# Mutations at the interface of a nanobody and an AsnC family protein

The target was an AsnC family protein from Bacillota, and the sequence used may represent only one of its domains.

Target sequence: MAKRPTMKQLQMNDQQQSKQLAKLTQELNDLKAKSTHTDERLKNLERREIITLLQEKNIPGSSKYRYTYEEIAEIVGTSPSTVARIAKEEGISRRTYKVL

Starting binder, a 126-residue nanobody: QVQLVESGGGLVQPGGSLRLSCAASGSIFIISSHGWYRQAPGKQRELVAHISVVGRTYYADSVKGRFTISRDNAKNTVYLQMNSLKPEDTAVYYCNEYSYGFDPSSGNYYLLSSSWGQGTQVTVSS

A model of the two together, with the target as the first chain:
């Protein structure tokens, strides 16, 4: 009988700690789903993706945008009015800029 | 640097199936979005399927009901399951990743890169 922990016993302690971490992570995710802060981070990430797609060009160096507001809305699962609002708030008007 | 490696292309008969894979490295996969594009000879590259940063899926009308995009976060891999293949599906298929970073001081995400794989040929022919 080992007088001090074997490698197998250390692995079992790690496994027990991993189970506790997974449970705490799930509890934190449940709290985040109810939290305004979690919603704001997810909205921030979705907003960033919409901005990325708004700026995508048909061909590199082209002045022609690849996606319409309606297409972006379908791609990311939101409304065309949300896409249009974000475009206005970010100052990325399709009427005012030339191809870079 | 982000690297995307596609595989799974090949020659298949009409009505057949293929599964494309795109293994990603060098990014934070779980805060990235992914797309499959295709380009047939003489045509512009077109979006076939997209999976958003929050996991919402989109499909071009020409492939709805036949193609499925999915991700395995443990393997940092994106898949395109292609069923009921038609000759008009013949193209080089490219994986795309928009990779994001997070700035904890501002609480904002920002685009790090837009990356493409080298492409994999899919040929549907009798």
């Amino acid at each position: 009988m080992a007088k001090r922990p074997t490698m197998k016993q250390l692995q079992m302690n790690d496994q027990q700690q991993s189970k506790q971490l997974a449970k705490l992570t799930q509890e934190l995710n449940d709290l985040k789903a109810k939290s305004t802060h979690t919603d704001e981070r997810l909205k921030n990430l979705e907003r960033r993706e919409i901005i990325t797609l708004l700026q995508e060009k048909n061909i590199p160096g082209s002045s022609k945008y690849r996606y319409t507001y309606e297409e972006i809305a379908e791609i990311v699962g939101t409304s065309p009015s949300t896409v249009a609002r974000i475009a206005k708030e970010e100052g990325i008007s399709r009427r005012t800029y030339k191809v870079l | 640097q982000v690297q995307l490696v596609e595989s799974g292309g090949g020659l298949v008969q009409p009505g057949g199936s293929l599964r494309l894979s795109c293994a990603a490295s060098g990014s934070i996969f779980i805060i990235s979005s992914h797309g499959w594009y295709r380009q047939a000879p003489g045509k512009q590259r077109e979006l076939v399927a997209h999976i958003s940063v929050v996991g919402r899926t989109y499909y071009a009308d020409s492939v709805k009901g036949r193609f499925t995009i999915s991700r395995d976060n443990a393997k940092n891999t994106v898949y395109l399951q292609m069923n009921s293949l038609k000759p008009e599906d013949t193209a080089v298929y490219y994986c795309n990743e928009y990779s994001y970073g997070f700035d904890p001081s501002s609480g904002n995400y920002y685009l790090l890169s837009s990356s493409w794989g080298q492409g994999t040929q899919v040929t549907v022919s009798s």

The site comprised two helical stretches of the target, roughly R41 to L53 and E71 to V76, and the loops beside them. Numbering is sequential along each chain and follows no antibody scheme. All structures and changes in binding described here were predicted by a computational model, not observed. Each trial made one mutation in the parent, the best design up to that point.

## CDR2 at target E49 and the E74–I75 patch

The first trial, S52G, left the nanobody far less likely to bind, by the model. Serine had only grazed target E49, yet the glycine variant had no reliable pose. So slight a contact does not explain the loss, though glycine's flexibility may have unsettled CDR2.

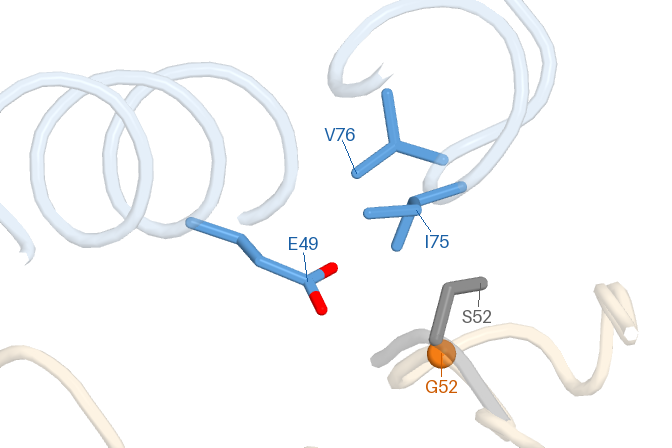
S52G on the parent's pose near target E49, I75 and V76, with the old side chain gray, the new one orange and target residues blue. These views use one predicted model apiece and draw its polar contacts as dashes; some don't hold up in repeat predictions, and the text doesn't count them.

Y58N also sharply lowered the predicted likelihood of binding. The tyrosine had rested against target E74 and I75, and with asparagine the model could not place the binder confidently. A small amide probably could not cover the surface that the ring had.

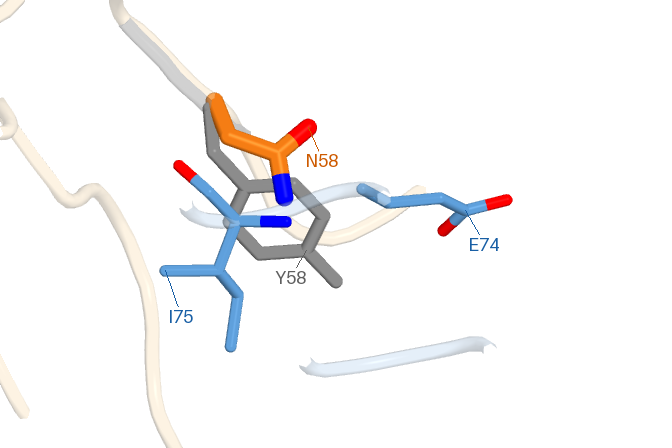
Y58N on the parent's pose, beside target E74 and I75.

With V53L, the model rated binding much less likely. Valine had packed against target L45, E46 and E49 while its backbone hydrogen-bonded to E49. Leucine, just as hydrophobic but longer, gave no dependable pose, suggesting a tight fit against the helix.

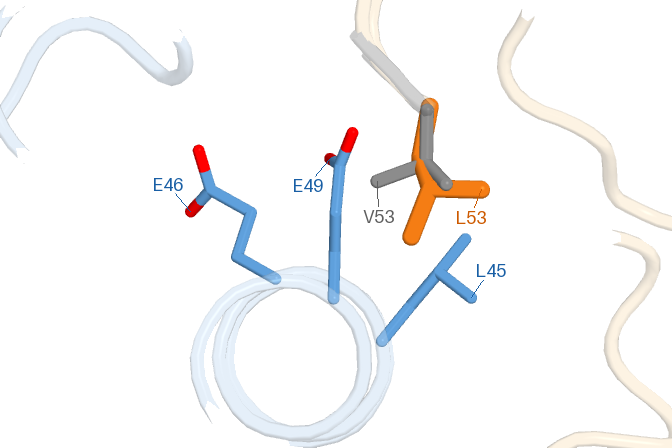
V53L on the parent's pose, with target L45, E46 and E49.

Y58L was far less likely to bind than the parent, by the model. No convincing complex emerged once leucine replaced the ring on target E74 and I75. Hydrophobicity alone was apparently insufficient, which pointed to the breadth and flatness of tyrosine.

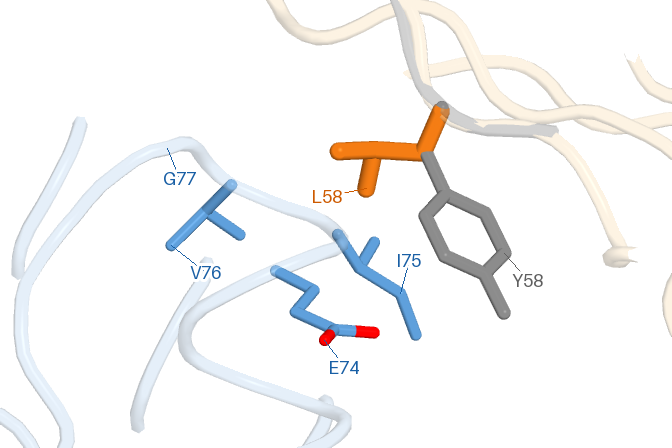
Y58L on the parent's pose, next to target E74, I75, V76 and G77.

H50Y made binding more likely, by the model, and became the parent. Like histidine, tyrosine hydrogen-bonded to target E49 and lay against I75, but it also packed on E49 and L53. The larger ring plausibly filled the space between the helices better.

Elsewhere, binder K64 gained a salt bridge to target E74, and binder W116 met target R66. Binder R56 exchanged its hydrogen bond to the target G77 backbone for packing on that residue. Binder S33 lost its hydrogen bond to target E49, and binder V53 its contact with target E46.

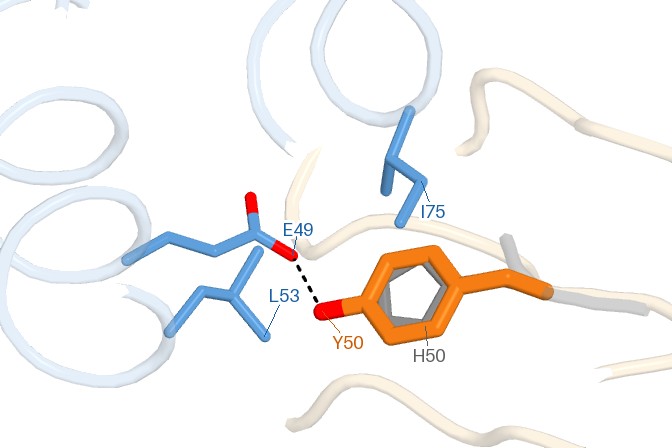
H50Y among target E49, L53 and I75.

## The three CDRs along the target helices

In CDR1, S33D caused a steep fall in the modelled chance of binding. Serine now lay just within reach of target E49, and the aspartate variant found no credible pose. Repulsion between neighbouring carboxylates was one possible cause, as was crowding by a larger side chain.

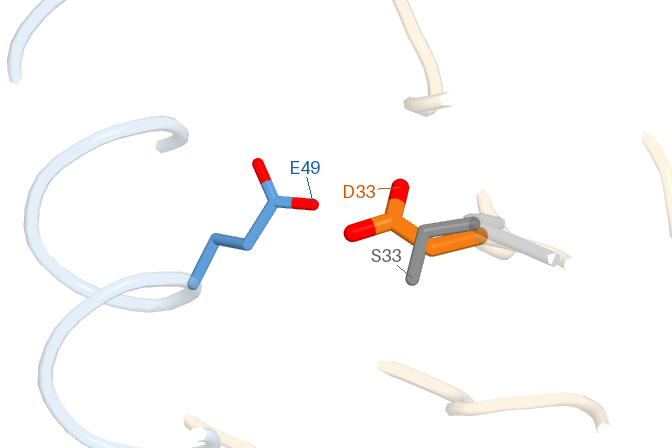
S33D on the parent's pose, near target E49.

The CDR3 mutation Y98A was less likely to bind, by the model. Tyrosine had packed on target T52, L53 and E56 and hydrogen-bonded to E56. Alanine made no stable contact, presumably being too short to reach the target.

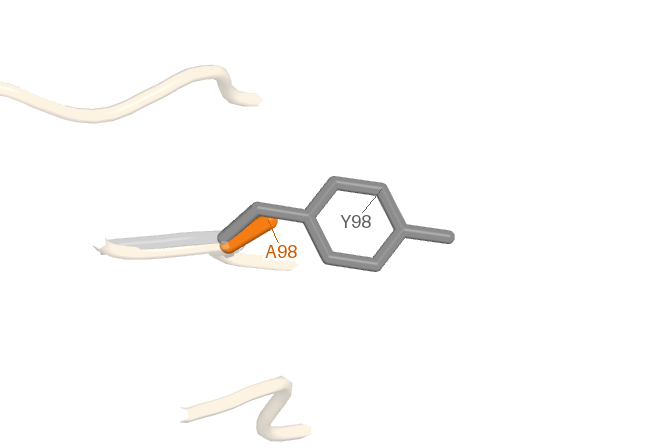
Y98A with the parent laid onto the new pose and no target residue close enough to draw.

For V53K, binding was predicted to be far less likely. Valine's packing on target L45 and E49 and its backbone bond to E49 gave way to an uncertain pose. Although acidic residues lay nearby, lysine, like leucine, seemed to suit the space poorly.

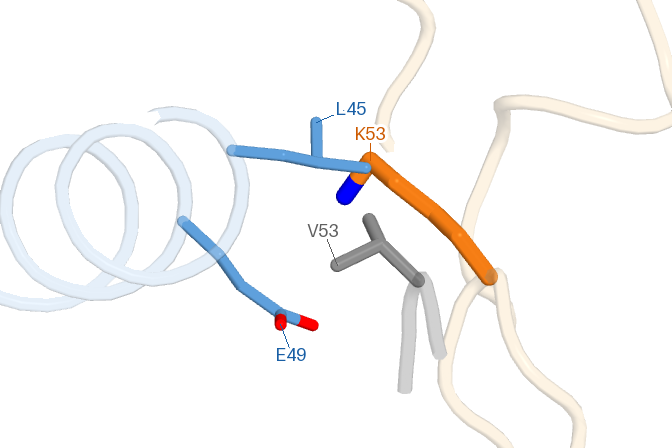
V53K on the parent's pose, facing target L45 and E49.

Y109F greatly reduced the likelihood of binding in the model. This CDR3 tyrosine had hydrogen-bonded to target R41, packed on N44, L45 and R48, and bonded to R48 through its backbone. Phenylalanine yielded no trustworthy pose. Since only the hydroxyl was removed, its bond to R41 may have helped anchor the loop.

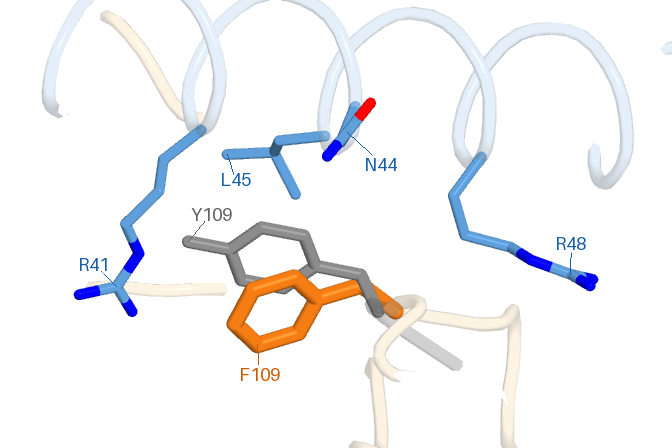
Y109F on the parent's pose, with target R41, N44, L45 and R48.

The model judged Y58D much less likely to bind. The packing on target E74 and I75 was again replaced by no settled pose. Aspartate may have been repelled by E74, but two neutral replacements had fared similarly, so loss of the ring was the simpler explanation.

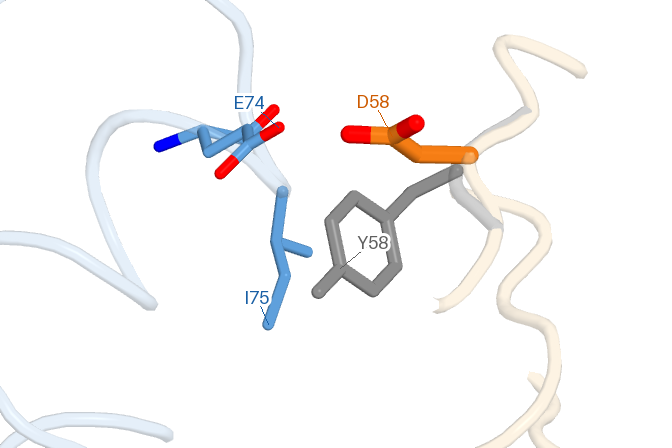
Y58D on the parent's pose, alongside target E74 and I75.

Y98K raised the predicted likelihood of binding and joined H50Y in the parent. Lysine kept the packing on target T52, gave up that on L53 and E56, and formed a salt bridge to E56 in place of tyrosine's hydrogen bond. Binder Y100 lost its hydrogen bond to target T52. Taken with the alanine result, this suggested that the position needed to reach E56 and benefited from a complementary charge.

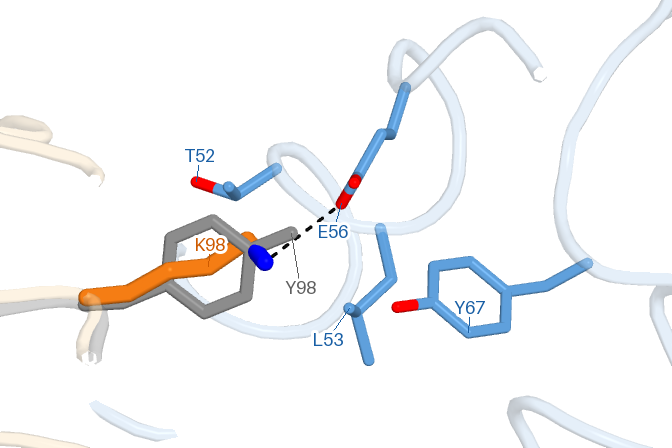
Y98K with the parent laid onto the new pose, near target T52, L53, E56 and Y67.

## CDR3 position 100 over target L45 to T52

Y100F was about as likely to bind as the parent, by the model, and was not kept. Tyrosine had covered target L45, R48, E49 and T52, and phenylalanine retained all but L45. The hydroxyl, which no longer bonded to the target in this parent, appeared dispensable.

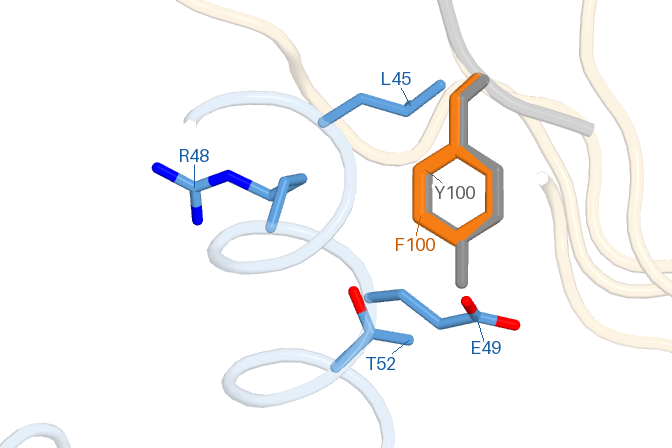
Y100F against target L45, R48, E49 and T52.

Y100I made predicted binding far less likely. Isoleucine still touched target L45 and R48 but no longer E49 or T52, and the pose shifted. Target R41 lost both its packing with binder F102 and its hydrogen bond to binder Y109. A flat ring, with or without a hydroxyl, seemed to hold CDR3 in place as a branched side chain could not.

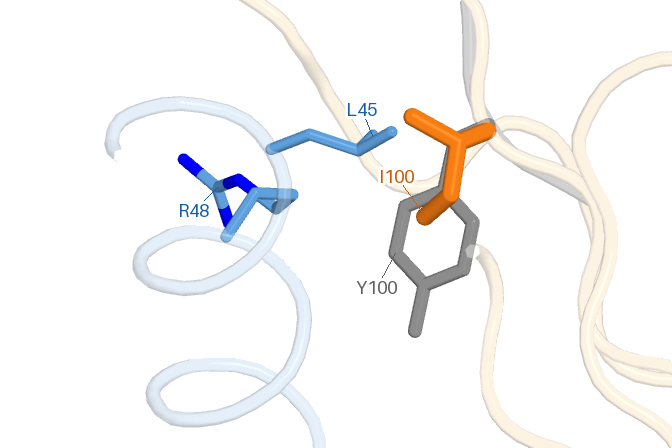
Y100I with the parent laid onto the new pose, beside target L45 and R48.

## The loops around target N44 and E49

With S33Y, the chance of binding dropped heavily in the model. Serine had scarcely brushed target E49, and tyrosine produced no reliable pose. Both an acidic and a neutral replacement had now fared poorly, which suggested little room for anything larger than serine.

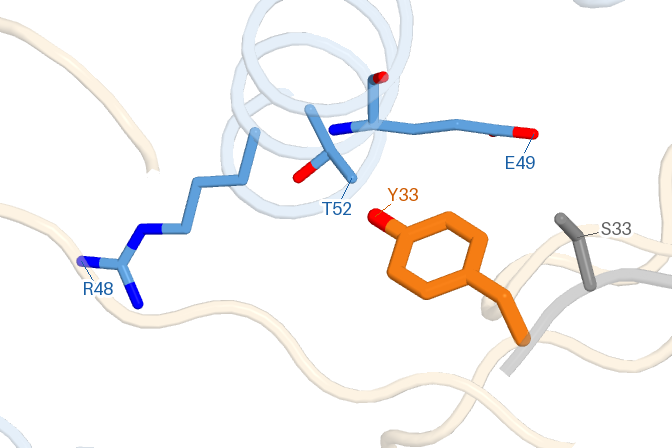
S33Y near target R48, E49 and T52.

In CDR3, G107H left the modelled likelihood of binding essentially unchanged, and the parent was retained. Glycine and histidine alike made only marginal contact with target N44. The added side chain probably sat outside the interface.

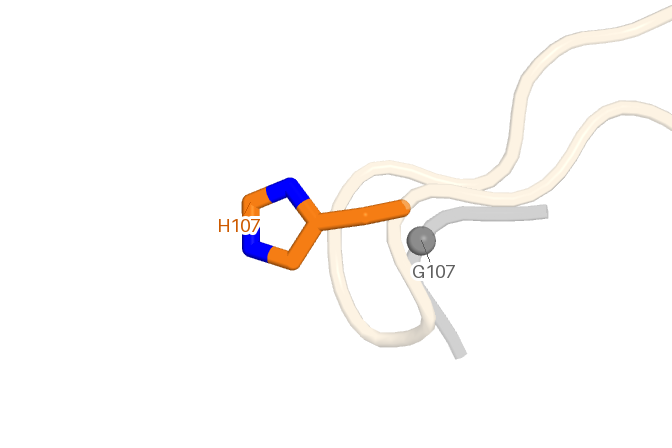
G107H, with no target residue near enough to be drawn.

V53Y was much less likely to bind, by the model. Tyrosine still packed on target L45 and E49, but valine's backbone bond to E49 was replaced by a hydrogen bond to the target E46 backbone. New hydrogen bonds also joined binder S33 to target E49, and binder N108 and the Y109 backbone to target N44.

Packing was lost, however, between binder Y50 and target L53, binder V54 and target E46, and binder Y100 and target T52. As with leucine and lysine, a residue larger than valine appeared to disturb the fit, and the new hydrogen bonds evidently did not compensate.

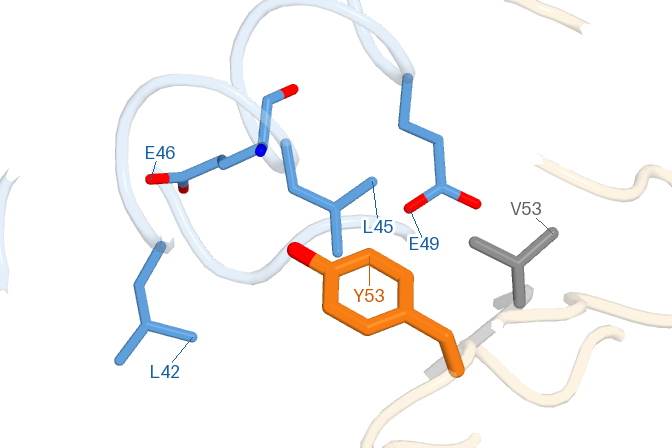
V53Y with target L42, L45, E46 and E49.

S52N was more likely to bind, by the model, and was carried forward. Serine had been only loosely in touch with target E49 and I75, whereas asparagine packed against E49 and hydrogen-bonded to it. The binder G107 backbone also gained a hydrogen bond to target N44. Binder Y50 lost its bond to target E49 and its packing on L53, and binder L47 moved off target I75. Asparagine seemed to take over as a donor to E49, a role that serine was poorly placed for and glycine had no side chain to fill.

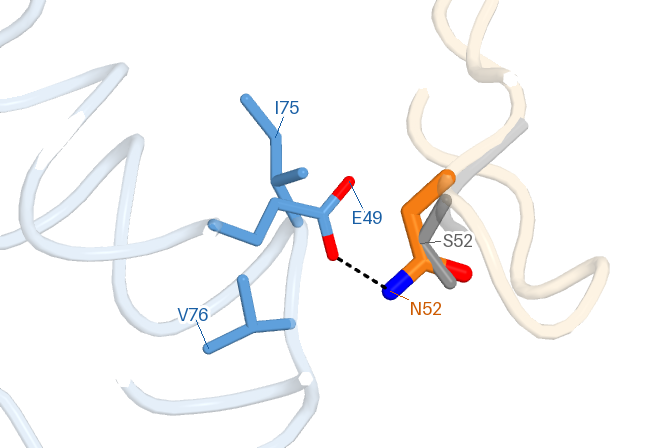
S52N next to target E49, I75 and V76.

## What the target wants from a binder

The best design combined H50Y, Y98K and S52N. By the model, it was far more likely to bind than the starting nanobody, and its interface was predicted with confidence.

Final sequence: QVQLVESGGGLVQPGGSLRLSCAASGSIFIISSHGWYRQAPGKQRELVAYINVVGRTYYADSVKGRFTISRDNAKNTVYLQMNSLKPEDTAVYYCNEKSYGFDPSSGNYYLLSSSWGQGTQVTVSS

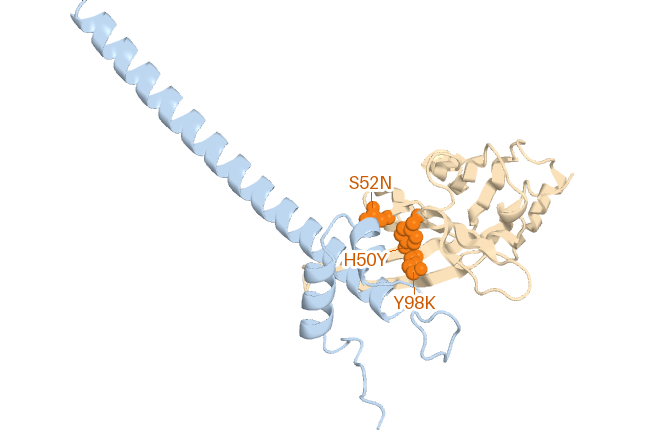
The final complex, with the target pale blue, the binder pale orange and the side chains that differ from the start as orange spheres.

The predictions favored polar partners matched to the target's charged residues. Target E49 was central, bonding to the side chain of binder N52 and the backbone of V53. Target E56 was best served by lysine at binder position 98, and target R41 by the hydroxyl of binder Y109.

They also favored aromatic rings along the helices: tyrosine at binder position 50 against target I75, tyrosine at 58 over target E74 and I75, and tyrosine or phenylalanine at 100 across target R48, E49 and T52. Framework contacts, such as binder Y37 on target Y67 and binder W116 on target R66, extended the interface, but those positions were not varied.

Small residues were preferred close to target E49, with serine at binder position 33 and valine at 53, while position 107 tolerated histidine without predicted gain. The model argued against enlarging positions 33 or 53, removing the rings at 58 or 100, dropping the hydroxyl at 109, and shortening 52 to glycine or 98 to alanine.